Mutating a minibinder against a BsuPI domain protein

An arginine stands out at this site, a positive charge on a target strand otherwise rich in phenylalanine and leucine. The target is the intracellular proteinase inhibitor BsuPI domain-containing protein from Gemmatimonadaceae bacterium 'strain 318', and the binder is a 64-residue miniprotein. All structures and outcomes here come from modelling and have not been verified by experiment.

Target sequence: MMPRTLVSVLLSALLLAGCADDPLDPLRSIRIEVPSTVTFVEPGPTDVAFVVRNTGRRAVALQHCGESLVVYVDLWGGEEWMQLTEVLCPEALAFTDFAAGAEREGFFRLNFAGPARYRLRIESEDGDITSHAIDLR

Starting binder: MRIIFKSDEDLSEEEIEKIIDELIEKAIKEGAKKLQIQIYNKNKLVAEVFRFPNGLIIEIQLKQ

Backbone model:
Amino acid sequence: MMPRTLVSVLLSALLLAGCADDPLDPLRSIRIEVPSTVTFVEPGPTDVAFVVRNTGRRAVALQHCGESLVVYVDLWGGEEWMQLTEVLCPEALAFTDFAAGAEREGFFRLNFAGPARYRLRIESEDGDITSHAIDLR
Amino acid sequence: MRIIFKSDEDLSEEEIEKIIDELIEKAIKEGAKKLQIQIYNKNKLVAEVFRFPNGLIIEIQLKQ
């Protein structure tokens, strides 16, 4: 039992060796820039602007629908993040390079306003990239 | 209900919003309680809209 457990841990560490050879985790170079607070508009709509930026020197494969970067909106449910949006991509979702130095501007808009906590999330082959929380107050 | 709208012409942010409003209105008149809209401009997904049964609408747009 222990030898197989140790092998699994070692294999996991070996799979991260490529990331460990780079002093910066490639996913950490992907920044989702969002405001920390947004005053919601009543009766609405409320806009939240964001920028996705690759601040690193290497491309990072991020989930796309065709040529379009996929960004998810999550809602804080009090104990966990709840995925609000999903993507049904007719061309099939794929992990495609987001070039070094690239940036993509966008916004999400809510017709429903009230105190809430959101975040943005992008999926990659090696894990999720999330923004810091966005407090609507 | 899912709606995919495709345009071969350039769409401004204002034009995208008008299309979204018209599609939401049509879907609601047809009885949709849950709705997803995708807007493609020149084969590029430029906007998504989600309407939930409680009436919440979330729209996401990415610029080129």

The binder's fourth strand paired with the target backbone from Glu105 to Asn111, while its sheet covered the target loop from Leu84 to Pro90. Each trial was compared with the baseline, the best design up to that point. Mutated residues are always the binder's.

Trial 1 combined Gly55→Asp and Glu59→Asp on the pairing strand, where the old residues made backbone hydrogen bonds to target Asn111 and Arg109, respectively. The result was a large predicted loss. Both bonds survived, so the contacts don't explain it. Glycine may have allowed a backbone shape that aspartate strained, but either mutation could have contributed.

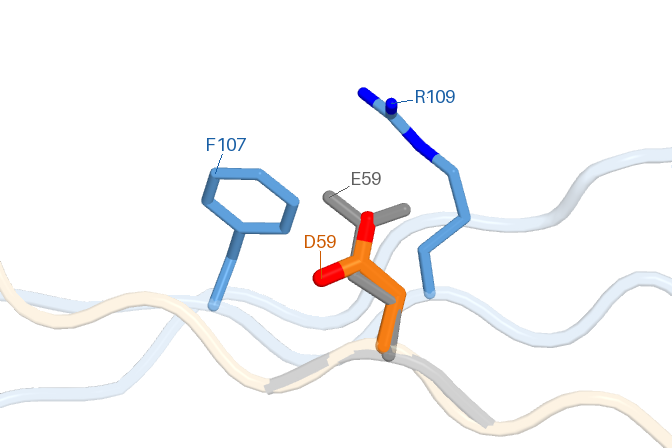
Glu59→Asp near target Phe107 and Arg109, with the old side chain gray, the new one orange and target residues blue. In every panel, a dashed line is a polar contact in that particular model; the text counts only contacts that most of the models share.

Trial 2 made Arg2→Lys and Tyr40→Phe, whose original side chains lay against target Leu88 and Pro90, respectively. Predicted affinity was about the same, and the baseline stayed. Both contacts persisted, suggesting that they relied on the hydrocarbon portions shared by the old and new residues.

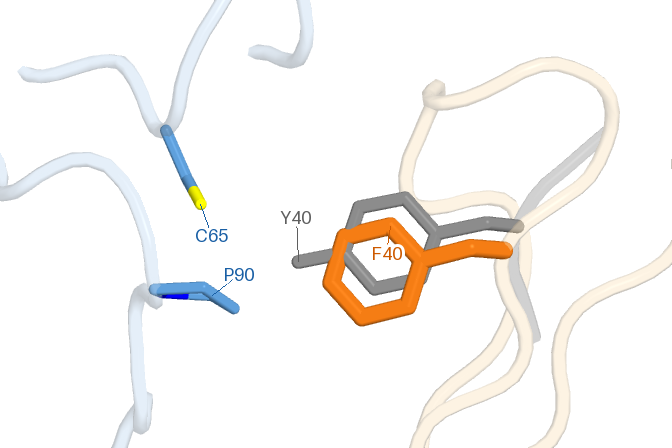
Tyr40→Phe with target Cys65 and Pro90.

Trial 3 brought together Arg2→Gly, Glu17→Tyr, Phe50→Asn and Ile57→Leu. On the target, Arg2 had touched Leu88, Glu17 had formed a salt bridge with Arg109, the phenylalanine had covered Thr85 and Glu86, and Ile57 had packed and paired with Asn111. This variant was predicted to bind far worse and could not be placed reliably. Losing both packing and a charge pair is a plausible cause, though no single mutation can be blamed.

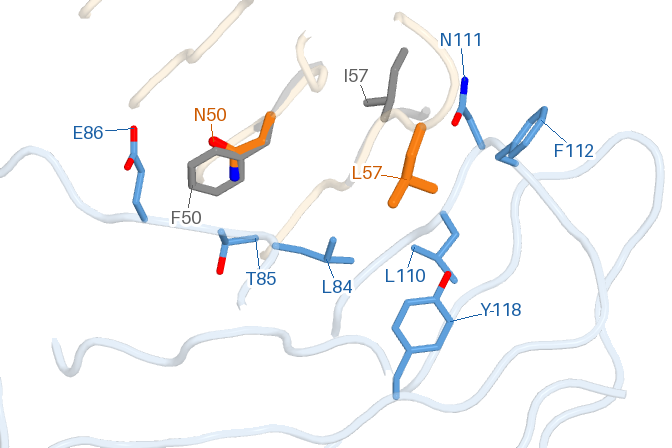
Ile57→Leu and Phe50→Asn overlaid on the baseline pose, near target Thr85, Glu86 and Asn111.

Trial 4 reversed two charges with Glu17→Lys and Lys44→Glu. Glu17, on the helix, had its salt bridge to target Arg109, while Lys44 only grazed target Glu67 and Ser68. The modelled interaction got weaker. Lys17 hardly reached Arg109, which binder Glu59 now packed against, and Glu44 just brushed target Ser68 and Arg104. The broken salt bridge is the likeliest reason, although it was not tested alone.

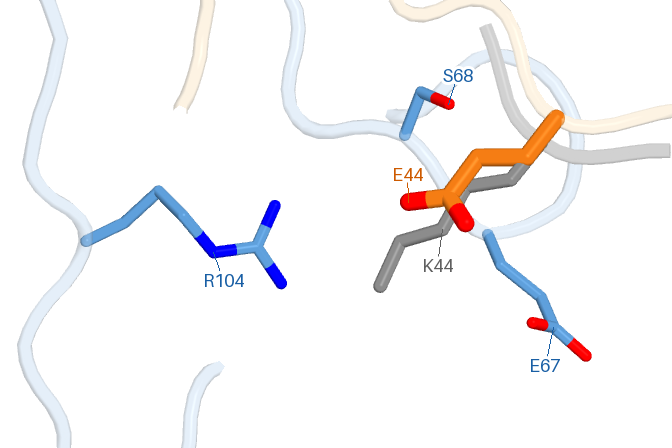
Lys44→Glu with target Glu67, Ser68 and Arg104.

Trial 5 introduced Arg2→Met, Gln36→Phe, Ile58→Trp and Lys63→Trp. Arg2 had rested on target Leu88, and Gln36 had hydrogen-bonded to the backbone of Glu86. Ile58 had sat among target Leu84, Thr85 and Leu110, and Lys63 had paired and packed with Glu105. Predicted affinity was much lower, with no trustworthy bound arrangement. Three new aromatic side chains may have been too bulky for sheets lying this close together.

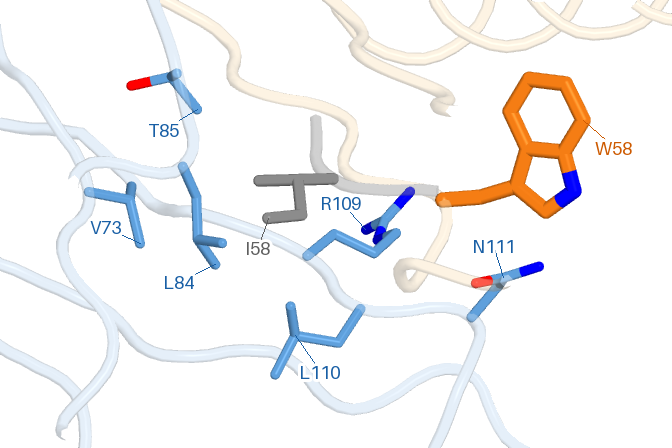
Ile58→Trp overlaid on the baseline pose, among target Val73, Leu84, Thr85 and Leu110.

Trial 6 was Gln38→Tyr alone, on the second strand. The glutamine had packed on target Leu88 and hydrogen-bonded to its backbone. The mutation was expected to enhance affinity and joined the baseline. Tyr38 gave up the hydrogen bond but covered both Val87 and Leu88. Nearby, binder Ile4 reached Leu88, Tyr40 reached target Cys65, and Gln36 switched from the backbone of Glu86 to its side chain. The benefit probably came from a closer fit around the whole loop.

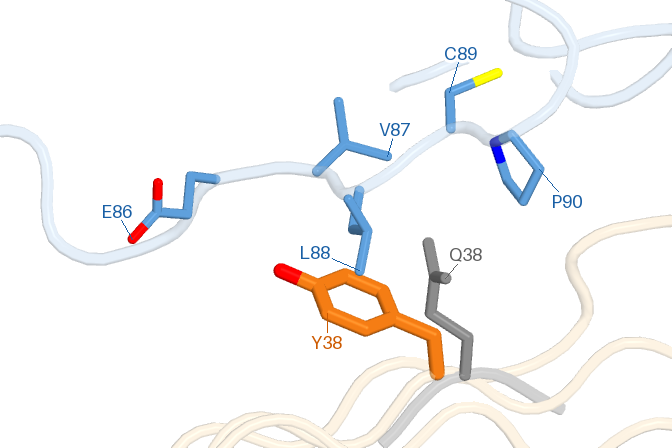
Gln38→Tyr beside the target loop from Glu86 to Pro90.

Trial 7 paired Arg2→Lys, at the contact with target Leu88, with Glu17→Asp, at the salt bridge with Arg109. There was no clear predicted gain or loss, and neither was kept. Lys2 still lay on Leu88 and Asp17 still bridged to Arg109, so charge seemed to matter more than length at position 17.

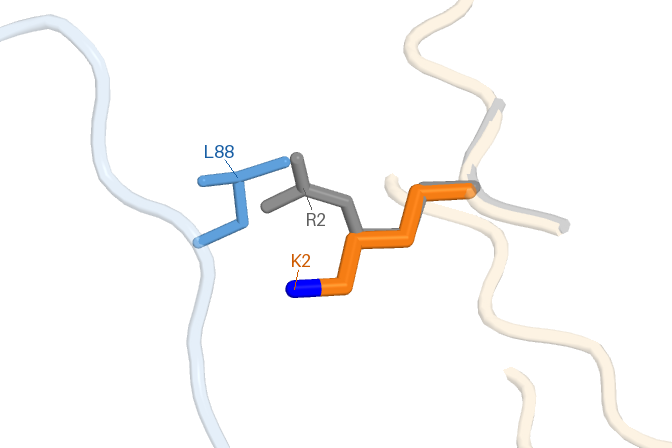
Arg2→Lys next to target Leu88.

Trial 8 tested Ile60→Tyr in the middle of the pairing strand, where isoleucine packed against target Val73 and Thr85. The modelled interaction became much weaker. Tyr60 contacted target Phe50 and Val71 instead, and binder Leu62 lost its contact with Val71. The ring was probably too large for the original space and intruded on its neighbour's.

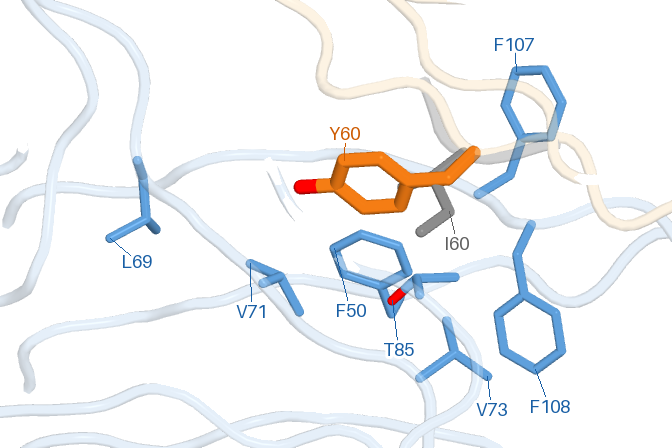
Ile60→Tyr among target Phe50, Val71, Val73 and Thr85.

Trial 9 made Gln61→Arg, at a residue that paired with the backbone of target Phe107 and packed against it. Predicted affinity barely moved, so the baseline kept glutamine. Arg61 preserved both contacts while bringing a positive charge close to target Arg109. Backbone pairing and a long side chain on the ring apparently sufficed.

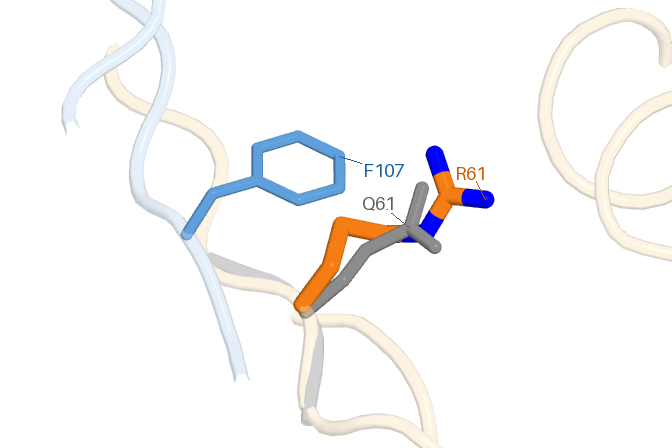
Gln61→Arg against target Phe107.

In trial 10, Leu56→Val accompanied Ile60→Met. Leu56 had touched target Phe112, and Ile60 had touched Val73 and Thr85. The pair was predicted to bind worse. Val56 still met Phe112, but Met60 moved to target Phe50, Val71 and Phe108. Like tyrosine, it abandoned Thr85, hinting that position 60 suits a compact, β-branched side chain. The smaller residue at 56 may also have played a part.

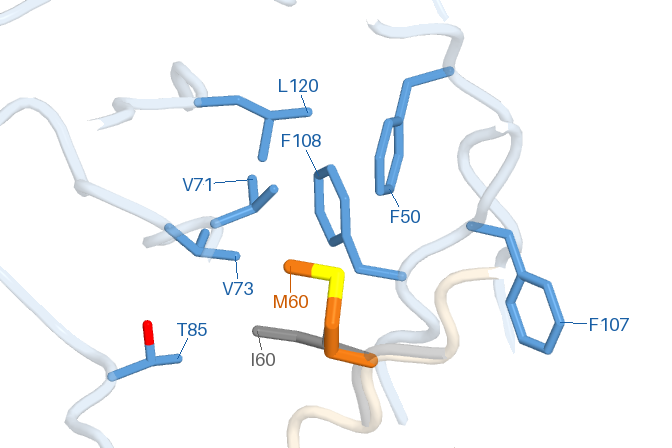
Ile60→Met among target Phe50, Val71, Val73, Thr85 and Phe108.

Trial 11 was Glu48→Asp, on the third strand, where the glutamate made only glancing contact with target Val71, Glu86 and Val87. A predicted loss followed. Asp48 had no consistent contact with the target. Such faint contacts explain little, though aspartate's poorer fit in β-strands may have mattered.

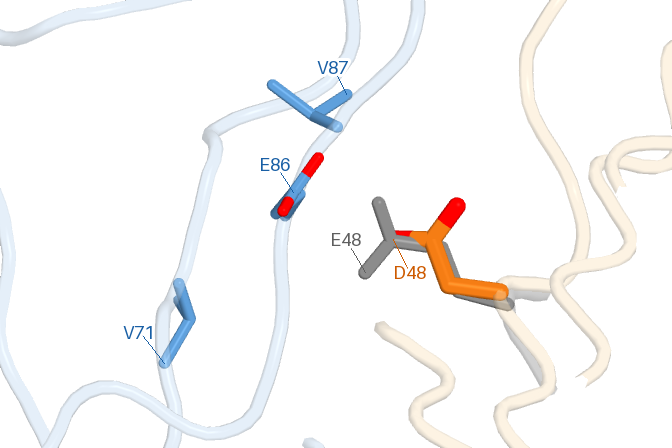
Glu48→Asp near target Val71, Glu86 and Val87.

Trial 12 took Glu59→Asp by itself. In this baseline, Glu59 both paired with the backbone of target Arg109 and formed a salt bridge with it. The mutation was expected to reduce affinity. Asp59 kept the backbone bond but lost the salt bridge, presumably because it was one carbon too short. An added contact between binder Ile58 and target Thr85 did not make up for it.

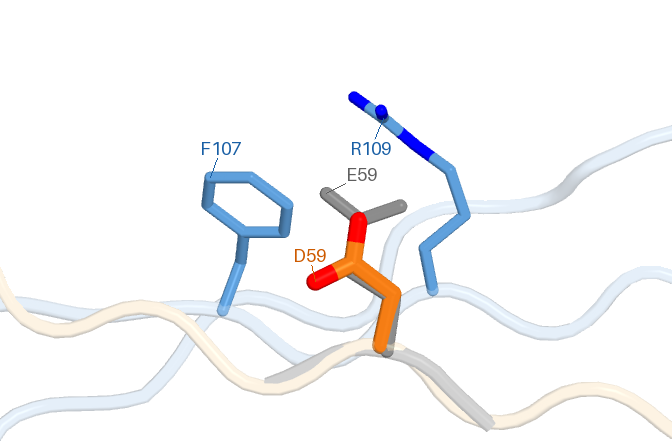
Glu59→Asp with target Phe107 and Arg109.

Trial 13 combined Gln36→Thr and Tyr38→Ser. Gln36 had packed on and hydrogen-bonded to target Glu86, while Tyr38 covered Val87 and Leu88. Predicted affinity was higher, and both mutations were carried forward.

Thr36 kept its Glu86 contacts and added Leu88, while Ser38 packed on Leu88 and restored the hydrogen bond to its backbone. Binder Ile4 reached target Pro90, and Leu45 and Glu48 reached Val87. Short hydroxyl side chains probably let the loop settle closer, so an aromatic ring was not essential at 38. This apparently outweighed losing the binder's Lys44 salt bridge to Glu67 and the packing of Leu62 on Val71 and Lys63 on Glu105.

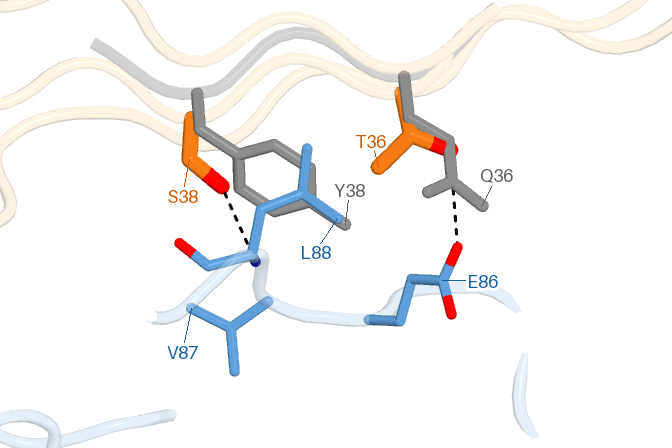
Tyr38→Ser and Gln36→Thr with target Glu86, Val87 and Leu88.

Trial 14 made Phe50→Val, Ile60→Val, Gln61→Arg and Leu62→Phe. The binder's Phe50 had covered target Thr85 and Glu86, and Gln61 had paired and packed with Phe107. Ile60 had touched the target's Phe50, Val73 and Thr85, and Leu62 its Phe50, Leu69 and Arg104. Together they gave a predicted gain, and all four entered the baseline.

Val50 and Val60 both stayed on Thr85, and Val60 and Phe62 both met target Phe50. Phe62 also touched Val71 and Arg104, while Arg61 held Phe107, again close to Arg109. Binder Lys63 gained contacts with Arg104 and Glu105, and Glu59 packed on Arg109, though Gln64 let go of Ser68 and Leu69. Trimming position 60 may have made room for a ring at 62, but the credit belongs to the set.

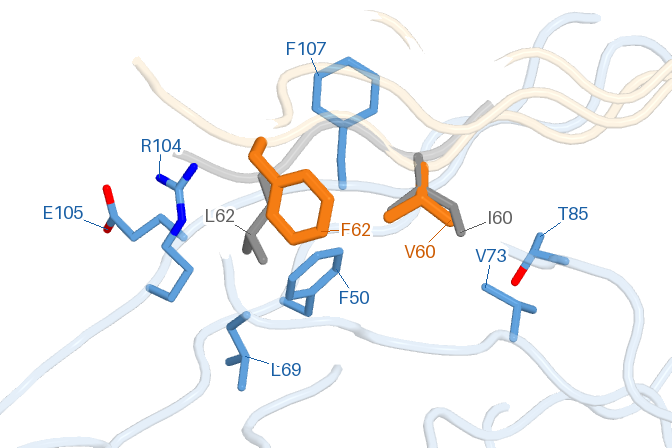
Leu62→Phe and Ile60→Val near target Phe50, Thr85 and Arg104.

Trial 15 applied Glu17→Asp alone, at the salt bridge to target Arg109. The modelled interaction was essentially unchanged, and glutamate stayed. Asp17 kept the bridge, although binder Glu59 no longer packed on Arg109. Either acid seemed able to reach from the helix.

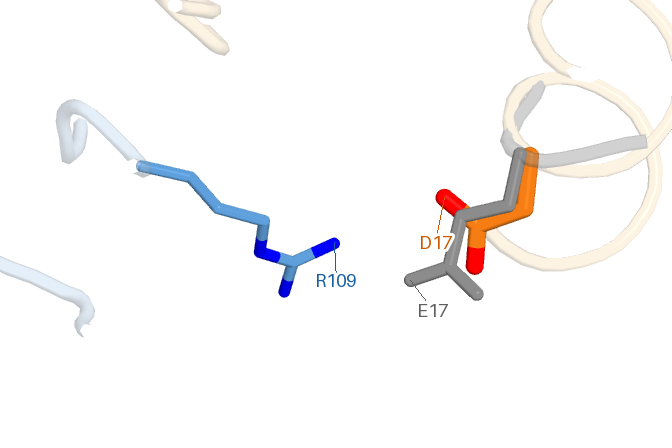
Glu17→Asp facing target Arg109.

Trial 16 combined Ile4→Trp, Val50→Ile, Gly55→Ser and Ile58→Glu. On the target, Ile4 had touched Leu88 and Pro90, Val50 had touched Thr85, Gly55 had bonded to Asn111, and Ile58 had nestled among Val73, Leu84, Thr85 and Leu110. The variant was predicted to bind much worse, and its position on the target was uncertain. Burying a charge at 58 is a natural suspect, but the other three mutations cannot be cleared.

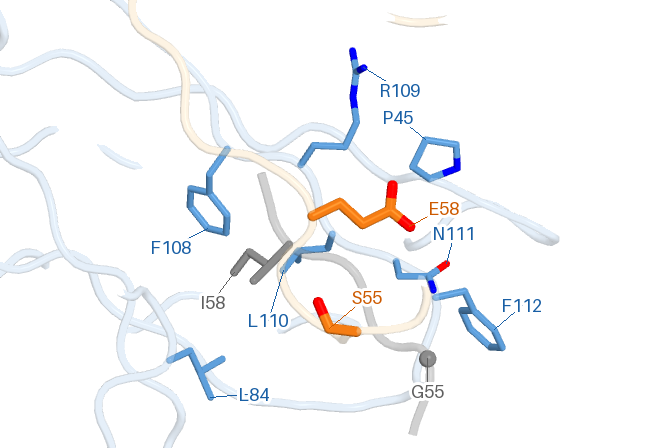
Ile58→Glu and Gly55→Ser overlaid on the baseline pose, near target Leu84, Leu110 and Asn111.

Trial 17 tried Ile58→Val, within that same cluster of target Val73, Leu84, Thr85 and Leu110. Predicted affinity stayed about level, so isoleucine remained. Valine retained all four contacts, suggesting that a slightly smaller branched hydrophobic residue filled the space adequately.

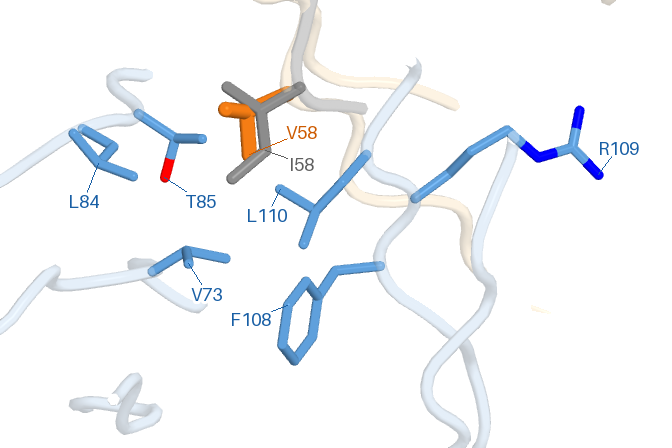
Ile58→Val among target Val73, Leu84, Thr85 and Leu110.

The best design overall came from trial 14 and was predicted to bind far better than the start, with a confidently modelled interface. It differed from the start by Gln36→Thr, Gln38→Ser, Phe50→Val, Ile60→Val, Gln61→Arg and Leu62→Phe.

Final binder: MRIIFKSDEDLSEEEIEKIIDELIEKAIKEGAKKLTISIYNKNKLVAEVVRFPNGLIIEVRFKQ

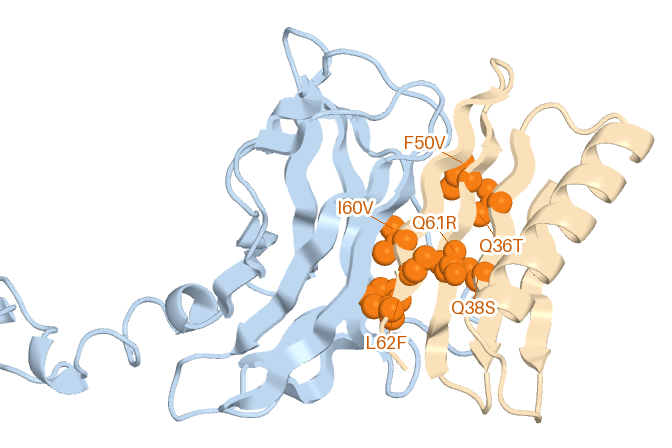
The final complex, with the target pale blue, the binder pale orange and side chains that differ from the start as orange spheres.

For this target, the predictions favor a binder strand that pairs through positions 57, 59, 61 and 63 with target Asn111, Arg109, Phe107 and Glu105. Between them, they favor isoleucine or valine at 58 and 60, over target Thr85 and its hydrophobic neighbours. Phenylalanine at 62, against target Phe50 and Val71, did well alongside valines at binder positions 50 and 60.

Target Arg109 appears to want acidic partners, either acid at 17 and the longer glutamate at 59. Along the target's Glu86 to Pro90 loop, the preferred pair was Thr36 and Ser38, supported by packing from binder Arg2, Ile4 and Tyr40.

The predictions argue against tyrosine at 60 and aspartate at 48 or 59. On less certain evidence from combined mutations, they also discourage methionine at 60, tryptophan or glutamate at 58, a positive charge at 17 and replacing Gly55.